Mutating an antibody Fv against a TfoX C-terminal domain-containing protein

The target was a TfoX C-terminal domain-containing protein from the Bacteroidota/Chlorobiota group: MSKKKIKNTALQKIKNLGPVSTIWLNSIDVHTIDDIKKLGPIVIYHMLKAHGYNVNILMVYALQGAIMDCHWNEIPDKLKKEFQKEIKNNSMKFI

The starting Fv, numbered sequentially along each chain, was: VH: EVQLQQSGAELVRAGSSVKMSCKASGYTFTDHIMNWVKQRPGQGLEWIGYIFPSSGRTKYNEKFKGKTTLTVDKSSSTAYMQLRSLTSEDSAVYFCARTPKLFEDGSLNYWGQGTTLTVSS VL: DIQMTQTTSSLSASLGDRVTISCRASQDIYGGLNWYQQKPDGTVKLLIYYANNLASGVPSRFSGSGSGTDYSLTISNLEQEDIATYFCQQLLEKPYTFGGGTKLEIK

Predicted complex (target, then binder):
């Protein structure tokens, strides 16, 4: 059995994602791009932090870029600012 | 083994242009963004911009727009930086550096050895 | 632009010491920060990515910490090979600015 046991999940082939992030996402039961779209980058970020992974806002950018099929460096500046504001406000603490 | 081999030192006249190169080996050239960084003697580092080798798309630090042009030649796995209208303020060591992949495969950031540019009057 | 400040430009320490190098951002950068080592011969390598992740092949005596605007690089048990200049860089937004550097000397 090769390292491809994960079997080319949508995650490994998606821009900004790969074997490392796929392992992390699978550990919180996120397996497809549709799962990422459904939950959204901010929710996933908090789930990864709660699961013990040391993630920061760049993971949010990577996930958003995966949704948009663009490199995380190319996420629109307005959207980056919205994510920064959302992380700073700790909106997920009340869920 | 990943290597970024930069072209040799340049001595050029003020007002002219120079084009320096960064040849990549040991990885798939089109898989990583290539950055360029300026270091003036005894000073810190300045990010100039980057280029996507796959498409040739660029982004520049606003300070370097109009001064610099980044290009690639995919067939030779080489990135280029051209500086125009040279002044003494352009005398520096210039590095190329590939971006590591964010949580993808763990591939590292690597820097070229630097190209020293000296601009004379 | 986000300014990155390393207020200590030069630092002297003894072999075996624990050293902390500081980097302050002009605004919250949410952990989007790298640390680099530039050896005296000019070669540069990544030490820490995203504030506190050790780059592959870097000795475990290096560690990163911090959040918000204040970040630190810690080197425990200093060795002769650690003579270098250390730079931080923010990756939050363009232009991706660097700190002024901290030159570490062993004495």
């Amino acid at each position: 059995m090769s390292k491809k046991k994960i079997k080319n999940t949508a995650l490994q082939k998606i821009k900004n994602l790969g074997p490392v992030s796929t392992i992390w996402l699978n550990s919180i039961d996120v397996h497809t791009i549709d799962d990422i779209k459904k939950l959204g980058p901010i929710v996933i970020y908090h789930m990864l932090k709660a699961h013990g992974y040391n993630v920061n806002i760049l993971m949010v950018y990577a996930l958003q870029g995966a949704i948009m099929d663009c490199h995380w460096n190319e996420i629109p500046d307005k959207l980056k600012k919205e994510f920064q504001k959302e992380i700073k406000n700790n909106s997920m603490k009340f869920i | 083994e990943v290597q970024l081999q930069q072209s040799g030192a340049e001595l050029v006249r003020a007002g002219s242009s120079v084009k320096m190169s960064c040849k990549a080996s040991g990885y798939t050239f089109t898989d990583h963004i290539m950055n360029w960084v300026k270091q003036r003697p005894g000073q810190g580092l300045e990010w100039i911009g980057y280029i996507f080798p796959s498409s040739g798309r660029t982004k520049y630090n606003e300070k370097f727009k109009g001064k610099t042009t980044l290009t690639v030649d995919k067939s030779s796995s080489t990135a280029y930086m051209q500086l125009r209208s040279l002044t003494s303020e352009d005398s520096a060591v210039y590095f190329c550096a590939r971006t590591p992949k964010l949580f993808e495969d763990g591939s590292l950031n690597y820097w070229g050895q630097g190209t020293t540019l000296t601009v004379s009057s | 632009d986000i300014q990155m400040t390393q207020t200590t430009s030069s630092l002297s320490a003894s072999l075996g010491d624990r050293v902390t190098i500081s980097c302050r951002a002009s605004q919250d950068i949410y952990g989007g920060l790298n640390w680099y080592q530039q050896k005296p011969d000019g070669t540069v390598k990544l030490l820490i990515y995203y504030a506190n992740n050790l780059a592959s092949g870097v000795p475990s005596r290096f560690s990163g910490s911090g959040s918000g605007t204040d970040y630190s690089l810690t080197i425990s048990n200093l060795e002769q090979e650690d003579i270098a200049t250390y730079f931080c860089q923010q990756l939050l937004e363009k232009p991706y600015t660097f700190g002024g550097g901290t030159k570490l000397e062993i004495k």

Every structure and outcome described here was computed, and none was measured.

Round 1. Swapping in heavy I33L and light G31A gave a far weaker predicted binder. Heavy Ile33 in CDR-H1 had rested against target His71, and the backbone of light Gly31 in CDR-L1 had hydrogen-bonded to target Asn56. The variant could not be placed reliably on the target, and neither mutation could be blamed alone. Both were discarded.

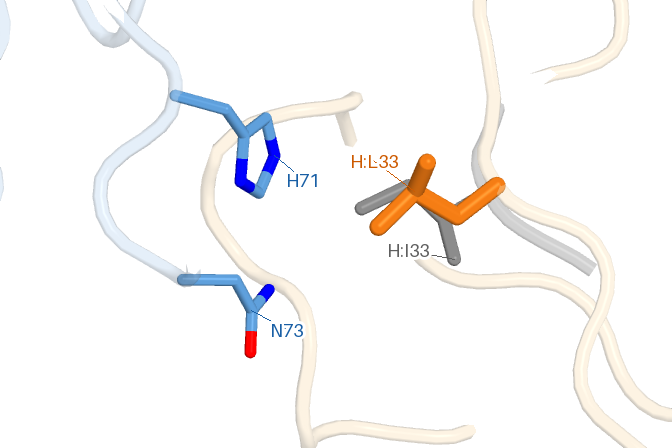
Heavy I33L near target His71 and Asn73, with the old side chain gray, the new one orange and target residues blue. The close-ups each come from a single predicted structure, whose polar contacts are dashed; only those that persist from model to model count as bonds in the text.

Round 2. The predicted effect of heavy K101N on binding was strongly unfavorable. Heavy Lys101 in CDR-H3 had made no persistent contact with the target, so the contacts did not explain why the variant lacked a dependable binding mode. An indirect role in loop shape or charge was possible. The lysine stayed.

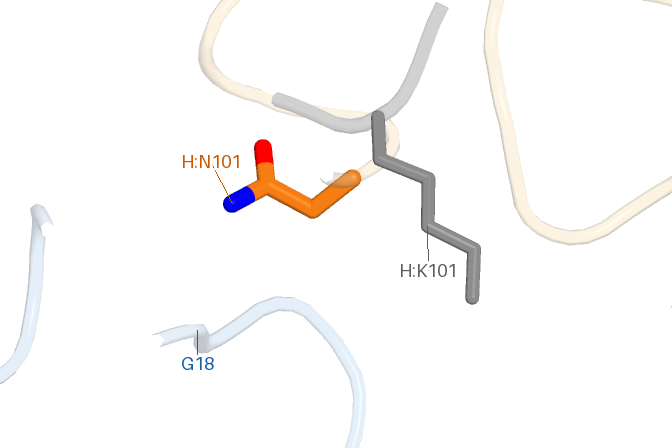
Heavy K101N near target Gly18.

Round 3. Light Y30W and E93D together strongly disfavored binding in the model. Light Tyr30 had lain against target Ile57, Gln84 and Lys88 and hydrogen-bonded to the Gln84 backbone, while light Glu93 in CDR-L3 had formed a salt bridge with target Lys81. No convincing complex emerged. Tryptophan's bulk or aspartate's shorter reach may have been responsible, and neither was kept.

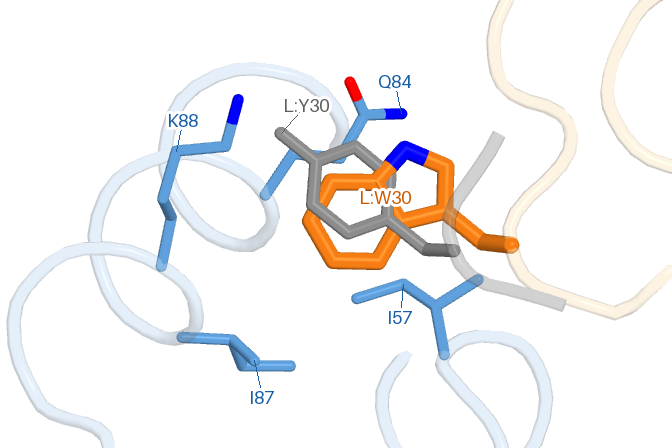
Light Y30W among target Ile57, Gln84, Ile87 and Lys88.

Round 4. Carrying heavy F103L and light Y30L, the binder was expected to attach far less firmly. Heavy Phe103 in CDR-H3 had packed against target Trp24 and Met59, with its backbone hydrogen-bonded to target Ser21. Losing a broad aromatic ring in both loops plausibly removed too much packing surface, but the variant's position was too uncertain to tell. It was dropped.

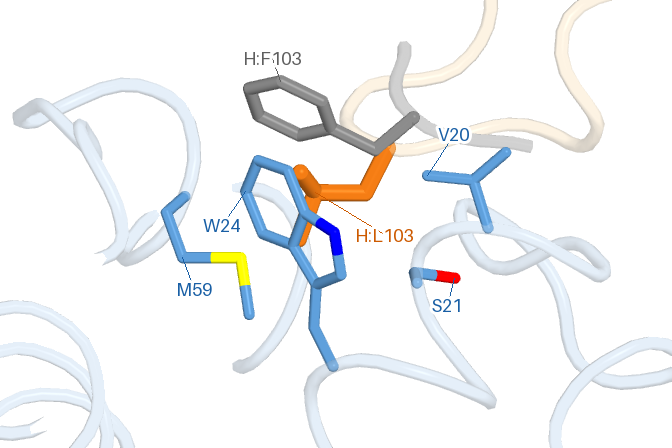
Heavy F103L near target Val20, Ser21, Trp24 and Met59.

Round 5. According to the prediction, the variant with heavy I33L and light Y30L bound far worse than the best design so far, still the starting Fv. Again no trustworthy complex was found. Leucine would have reshaped the contact with target His71 and removed the tyrosine hydroxyl beside target Gln84. Each mutation had now been rejected with different partners, but neither had been tested alone.

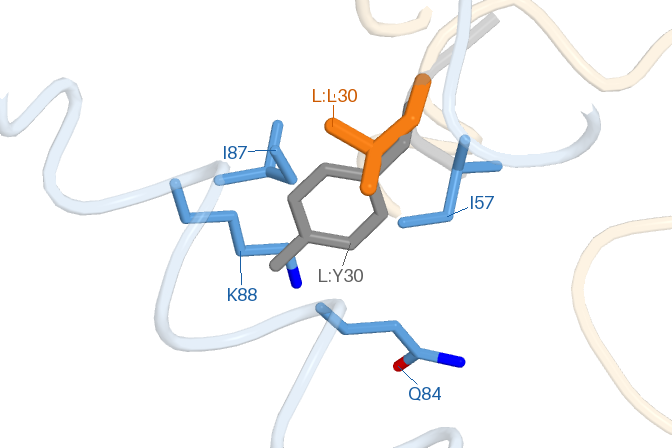
Light Y30L among target Ile57, Gln84, Ile87 and Lys88.

Round 6. Adding heavy I33A and light N53V made predicted binding much weaker. Alanine offered less surface to target His71, and valine replaced a polar CDR-L2 residue that had only grazed target Asn54. Because the variant had no well-defined placement, the cause remained unresolved, and both mutations were set aside.

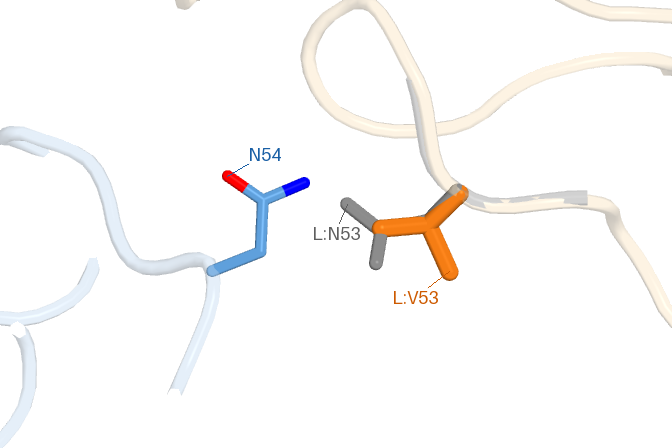
Light N53V near target Asn54.

Round 7. Swapping in heavy L102N and E104G produced a stronger predicted binder. In CDR-H3, heavy Leu102 had lacked a stable contact, whereas Asn102 settled against target Gly18. Heavy Glu104 had packed against target Asn16 and Leu17 and made a backbone hydrogen bond to Val20; Gly104 merely brushed Val20. The backbone of heavy Phe103 switched its hydrogen bonding from target Ser21 to Asn16, and the residue also reached target Ala62, while heavy Thr99 met target Trp72. The gain seemed to come from reseating the loop, and both mutations were carried forward.

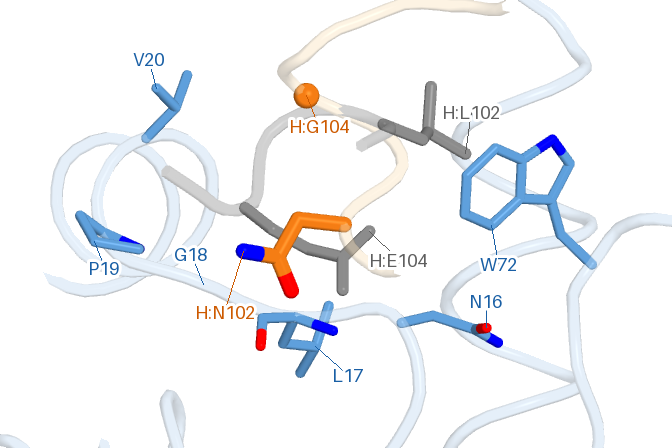
Heavy L102N and E104G near target Asn16 through Val20 and Trp72.

Round 8. Light I29L with G32N had a strongly unfavorable predicted effect. In CDR-L1, light Ile29 had only skimmed target Ile57, and light Gly32 had made similarly faint contact with target Asn56 and Leu58. The variant yielded no reliable complex. A side chain in place of glycine might have crowded the interface or strained the loop. Neither mutation was retained.

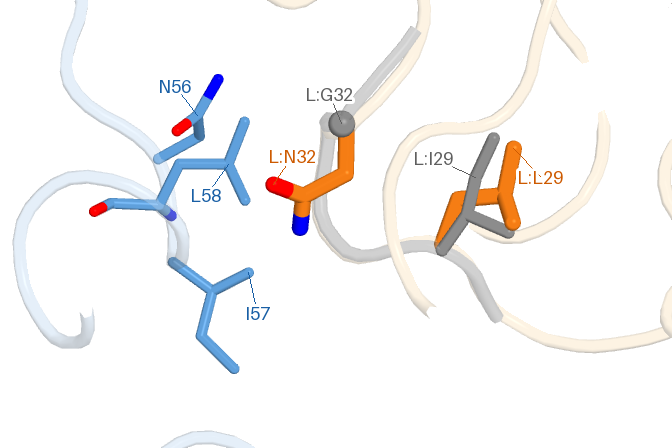
Light I29L and G32N near target Asn56, Ile57 and Leu58.

Round 9. Heavy G104D in CDR-H3 favored binding in the model. Where glycine had scarcely reached the target, heavy Asp104 nestled against target Gly18, Val20 and Ser21, hydrogen-bonding to the Val20 and Ser21 backbones and to the serine side chain. Exposed backbone amides at the start of a helix suit a short carboxylate, which probably explained the gain; the original, longer glutamate had sat differently. Although light Leu92 lost its packing against target Tyr61, this became the best design so far.

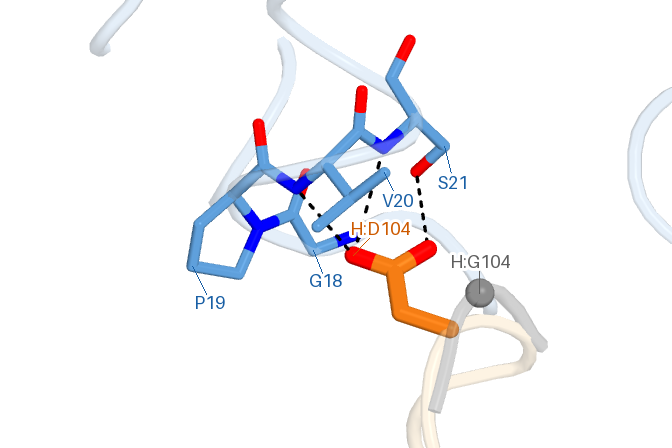
Heavy G104D beside target Gly18, Pro19, Val20 and Ser21.

Round 10. Carrying heavy Y50V and light L91P, the binder was predicted to hold the target far less firmly. Heavy Tyr50 in CDR-H2 had packed against target Asn73 and hydrogen-bonded to Glu74, which valine hardly reached. Light Leu91 in CDR-L3 had packed against target Leu58, while proline made only glancing contact with Leu58 and Asn73. Heavy Phe52 also left target His71, and light Leu92 left target Gln84. A new hydrogen bond from the Leu92 backbone to target Lys80 apparently could not compensate, and the pair was discarded.

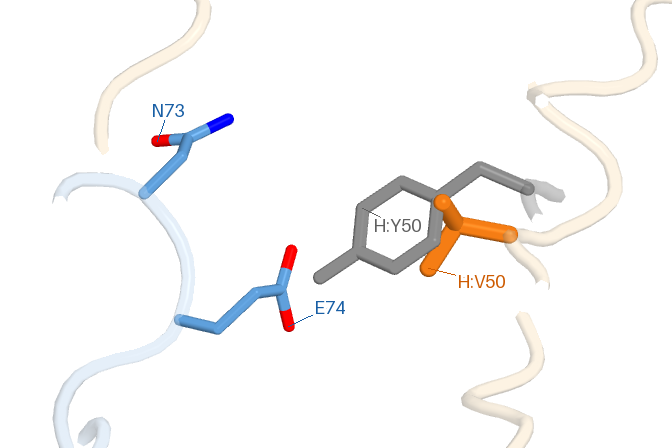
Heavy Y50V near target Asn73 and Glu74.

Round 11. The variant with light I29V and Y50E was predicted to bind about as well as the best design so far. Light Val29 touched target Ile57 as lightly as isoleucine had. In CDR-L2, light Glu50 kept the tyrosine's packing against target Leu58 but not against Asn56. Light Leu91 lost target Leu58, perhaps offset by gains such as a restored hydrogen bond from the light Gly31 backbone to target Asn56. Neither mutation was adopted.

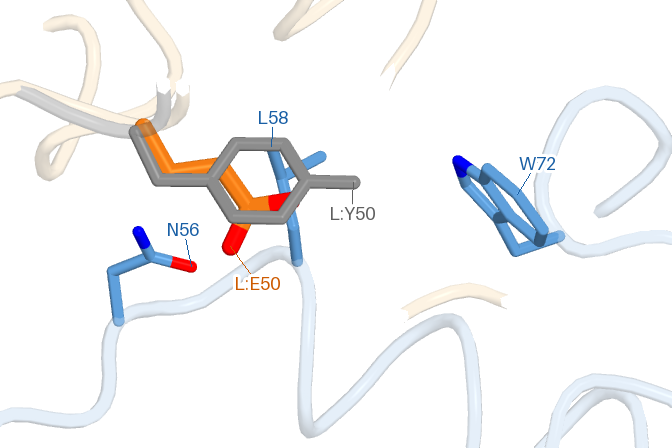
Light Y50E near target Asn56, Leu58 and Trp72.

Round 12. Adding heavy T99Q and light G31L made little difference to predicted binding. At the base of CDR-H3, heavy Gln99 traded threonine's packing against target Trp72 for a hydrogen bond to Asn73. Light Leu31 and heavy Phe103 both gained packing against target Asn56. Light position 31 could therefore accommodate a side chain in this design, which argued against simple crowding there in round 1. Both mutations were left behind.

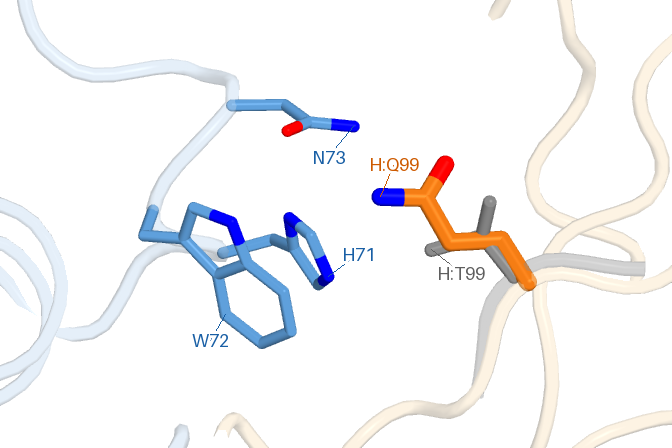
Heavy T99Q near target His71, Trp72 and Asn73.

Round 13. Swapping in light Y96F left predicted binding essentially unchanged. In CDR-L3, light Tyr96 had hydrogen-bonded to target Asn73, and phenylalanine packed against it instead. Light Lys94 gained a salt bridge with target Glu74, and light Leu92 regained target Tyr61. The hydroxyl appeared dispensable with the ring in place, but the tyrosine stayed.

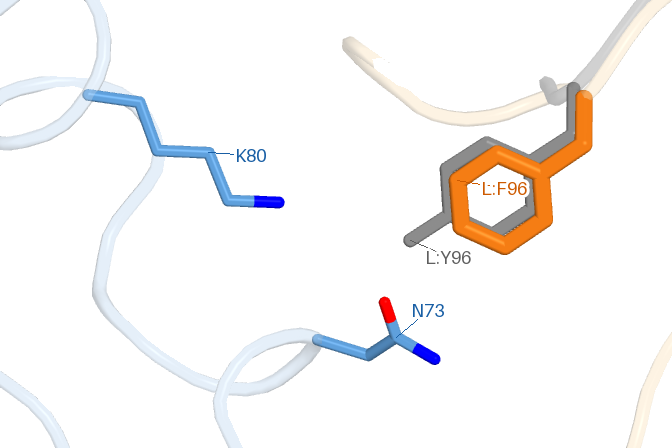
Light Y96F near target Asn73 and Lys80.

Round 14. The computed effect of heavy F52I with F103Y was favorable. In CDR-H2, heavy Ile52 kept phenylalanine's contact with target Glu74 but gave up His71. Heavy Tyr103 preserved the backbone hydrogen bond to target Asn16 and the packing against Leu58, Met59 and Ala62, lost contact with Trp72, and added a hydrogen bond to Asn56. A hydroxyl reaching a polar neighbor of this greasy patch offered a plausible explanation, although the two mutations were not separated. Both were kept.

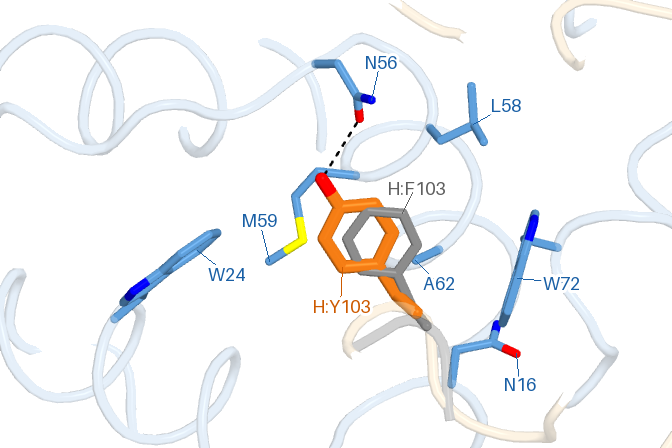
Heavy F103Y among target Asn16, Trp24, Asn56, Leu58, Met59, Ala62 and Trp72.

Round 15. Heavy Y103R and light Y96N strongly disfavored modelled binding. Heavy Arg103 retained contact with target Asn16, Met59 and Ala62 and reached Trp72, but lost Leu58 and the Asn56 hydrogen bond. Light Asn96 made no lasting contact, whereas tyrosine had by then hydrogen-bonded to target Asn73 and Lys80. Light Lys94 also lost its bond to the target Asn73 backbone. Charge in a hydrophobic patch and the missing CDR-L3 ring could both have contributed, and the variant was rejected.

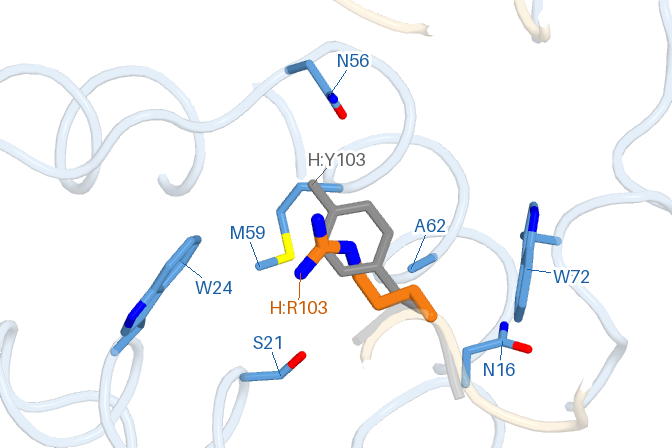
Heavy Y103R near target Asn16, Asn56, Met59, Ala62 and Trp72.

The best design overall came from round 14 and differed from the start by heavy F52I, L102N, F103Y and E104D. It was predicted to bind far better than the starting Fv, with a confidently modelled interface.

Its sequence was: VH: EVQLQQSGAELVRAGSSVKMSCKASGYTFTDHIMNWVKQRPGQGLEWIGYIIPSSGRTKYNEKFKGKTTLTVDKSSSTAYMQLRSLTSEDSAVYFCARTPKNYDDGSLNYWGQGTTLTVSS VL: DIQMTQTTSSLSASLGDRVTISCRASQDIYGGLNWYQQKPDGTVKLLIYYANNLASGVPSRFSGSGSGTDYSLTISNLEQEDIATYFCQQLLEKPYTFGGGTKLEIK

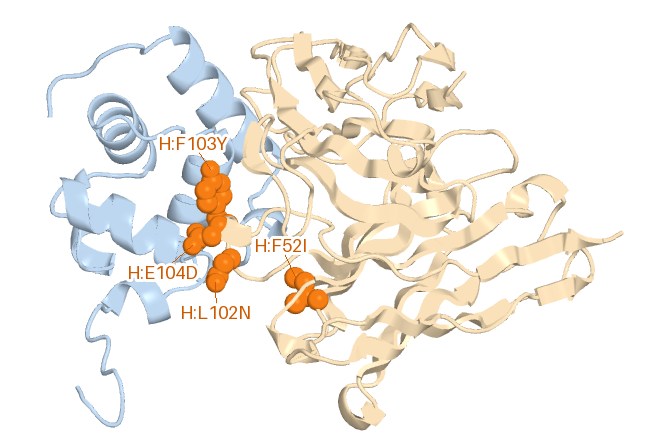
The final complex, with the target pale blue, the binder pale orange and side chains that differ from the start as orange spheres.

For this target, the predictions favored a CDR-H3 that combined polar anchoring with aromatic packing. The clearest preference was for aspartate at heavy 104, against target Val20 and Ser21. Beside it, the best design placed asparagine at heavy 102 against target Gly18, and tyrosine at heavy 103 over target Leu58, Met59 and Ala62, within reach of Asn56.

Around that loop, the favored designs kept heavy Ile33 on target His71, heavy Tyr50 and Arg57 bonded to target Glu74, and a ring at light 96 beside target Asn73. They also kept light Tyr30 on target Ile57 and Gln84, hydrophobic light Leu91 near target Leu58, and acidic light Glu93 opposite target Lys81. Light 29, 31 and 50 and heavy 99 tolerated some substitutions without benefit.

The predictions argued against asparagine in place of heavy Lys101, despite that residue's lack of steady contacts. Less certainly, because these mutations came in pairs, they also argued against altering heavy Ile33, light Tyr30 or light Gly32, putting proline at light 91, and giving up the rings at heavy 50, heavy 103 or light 96.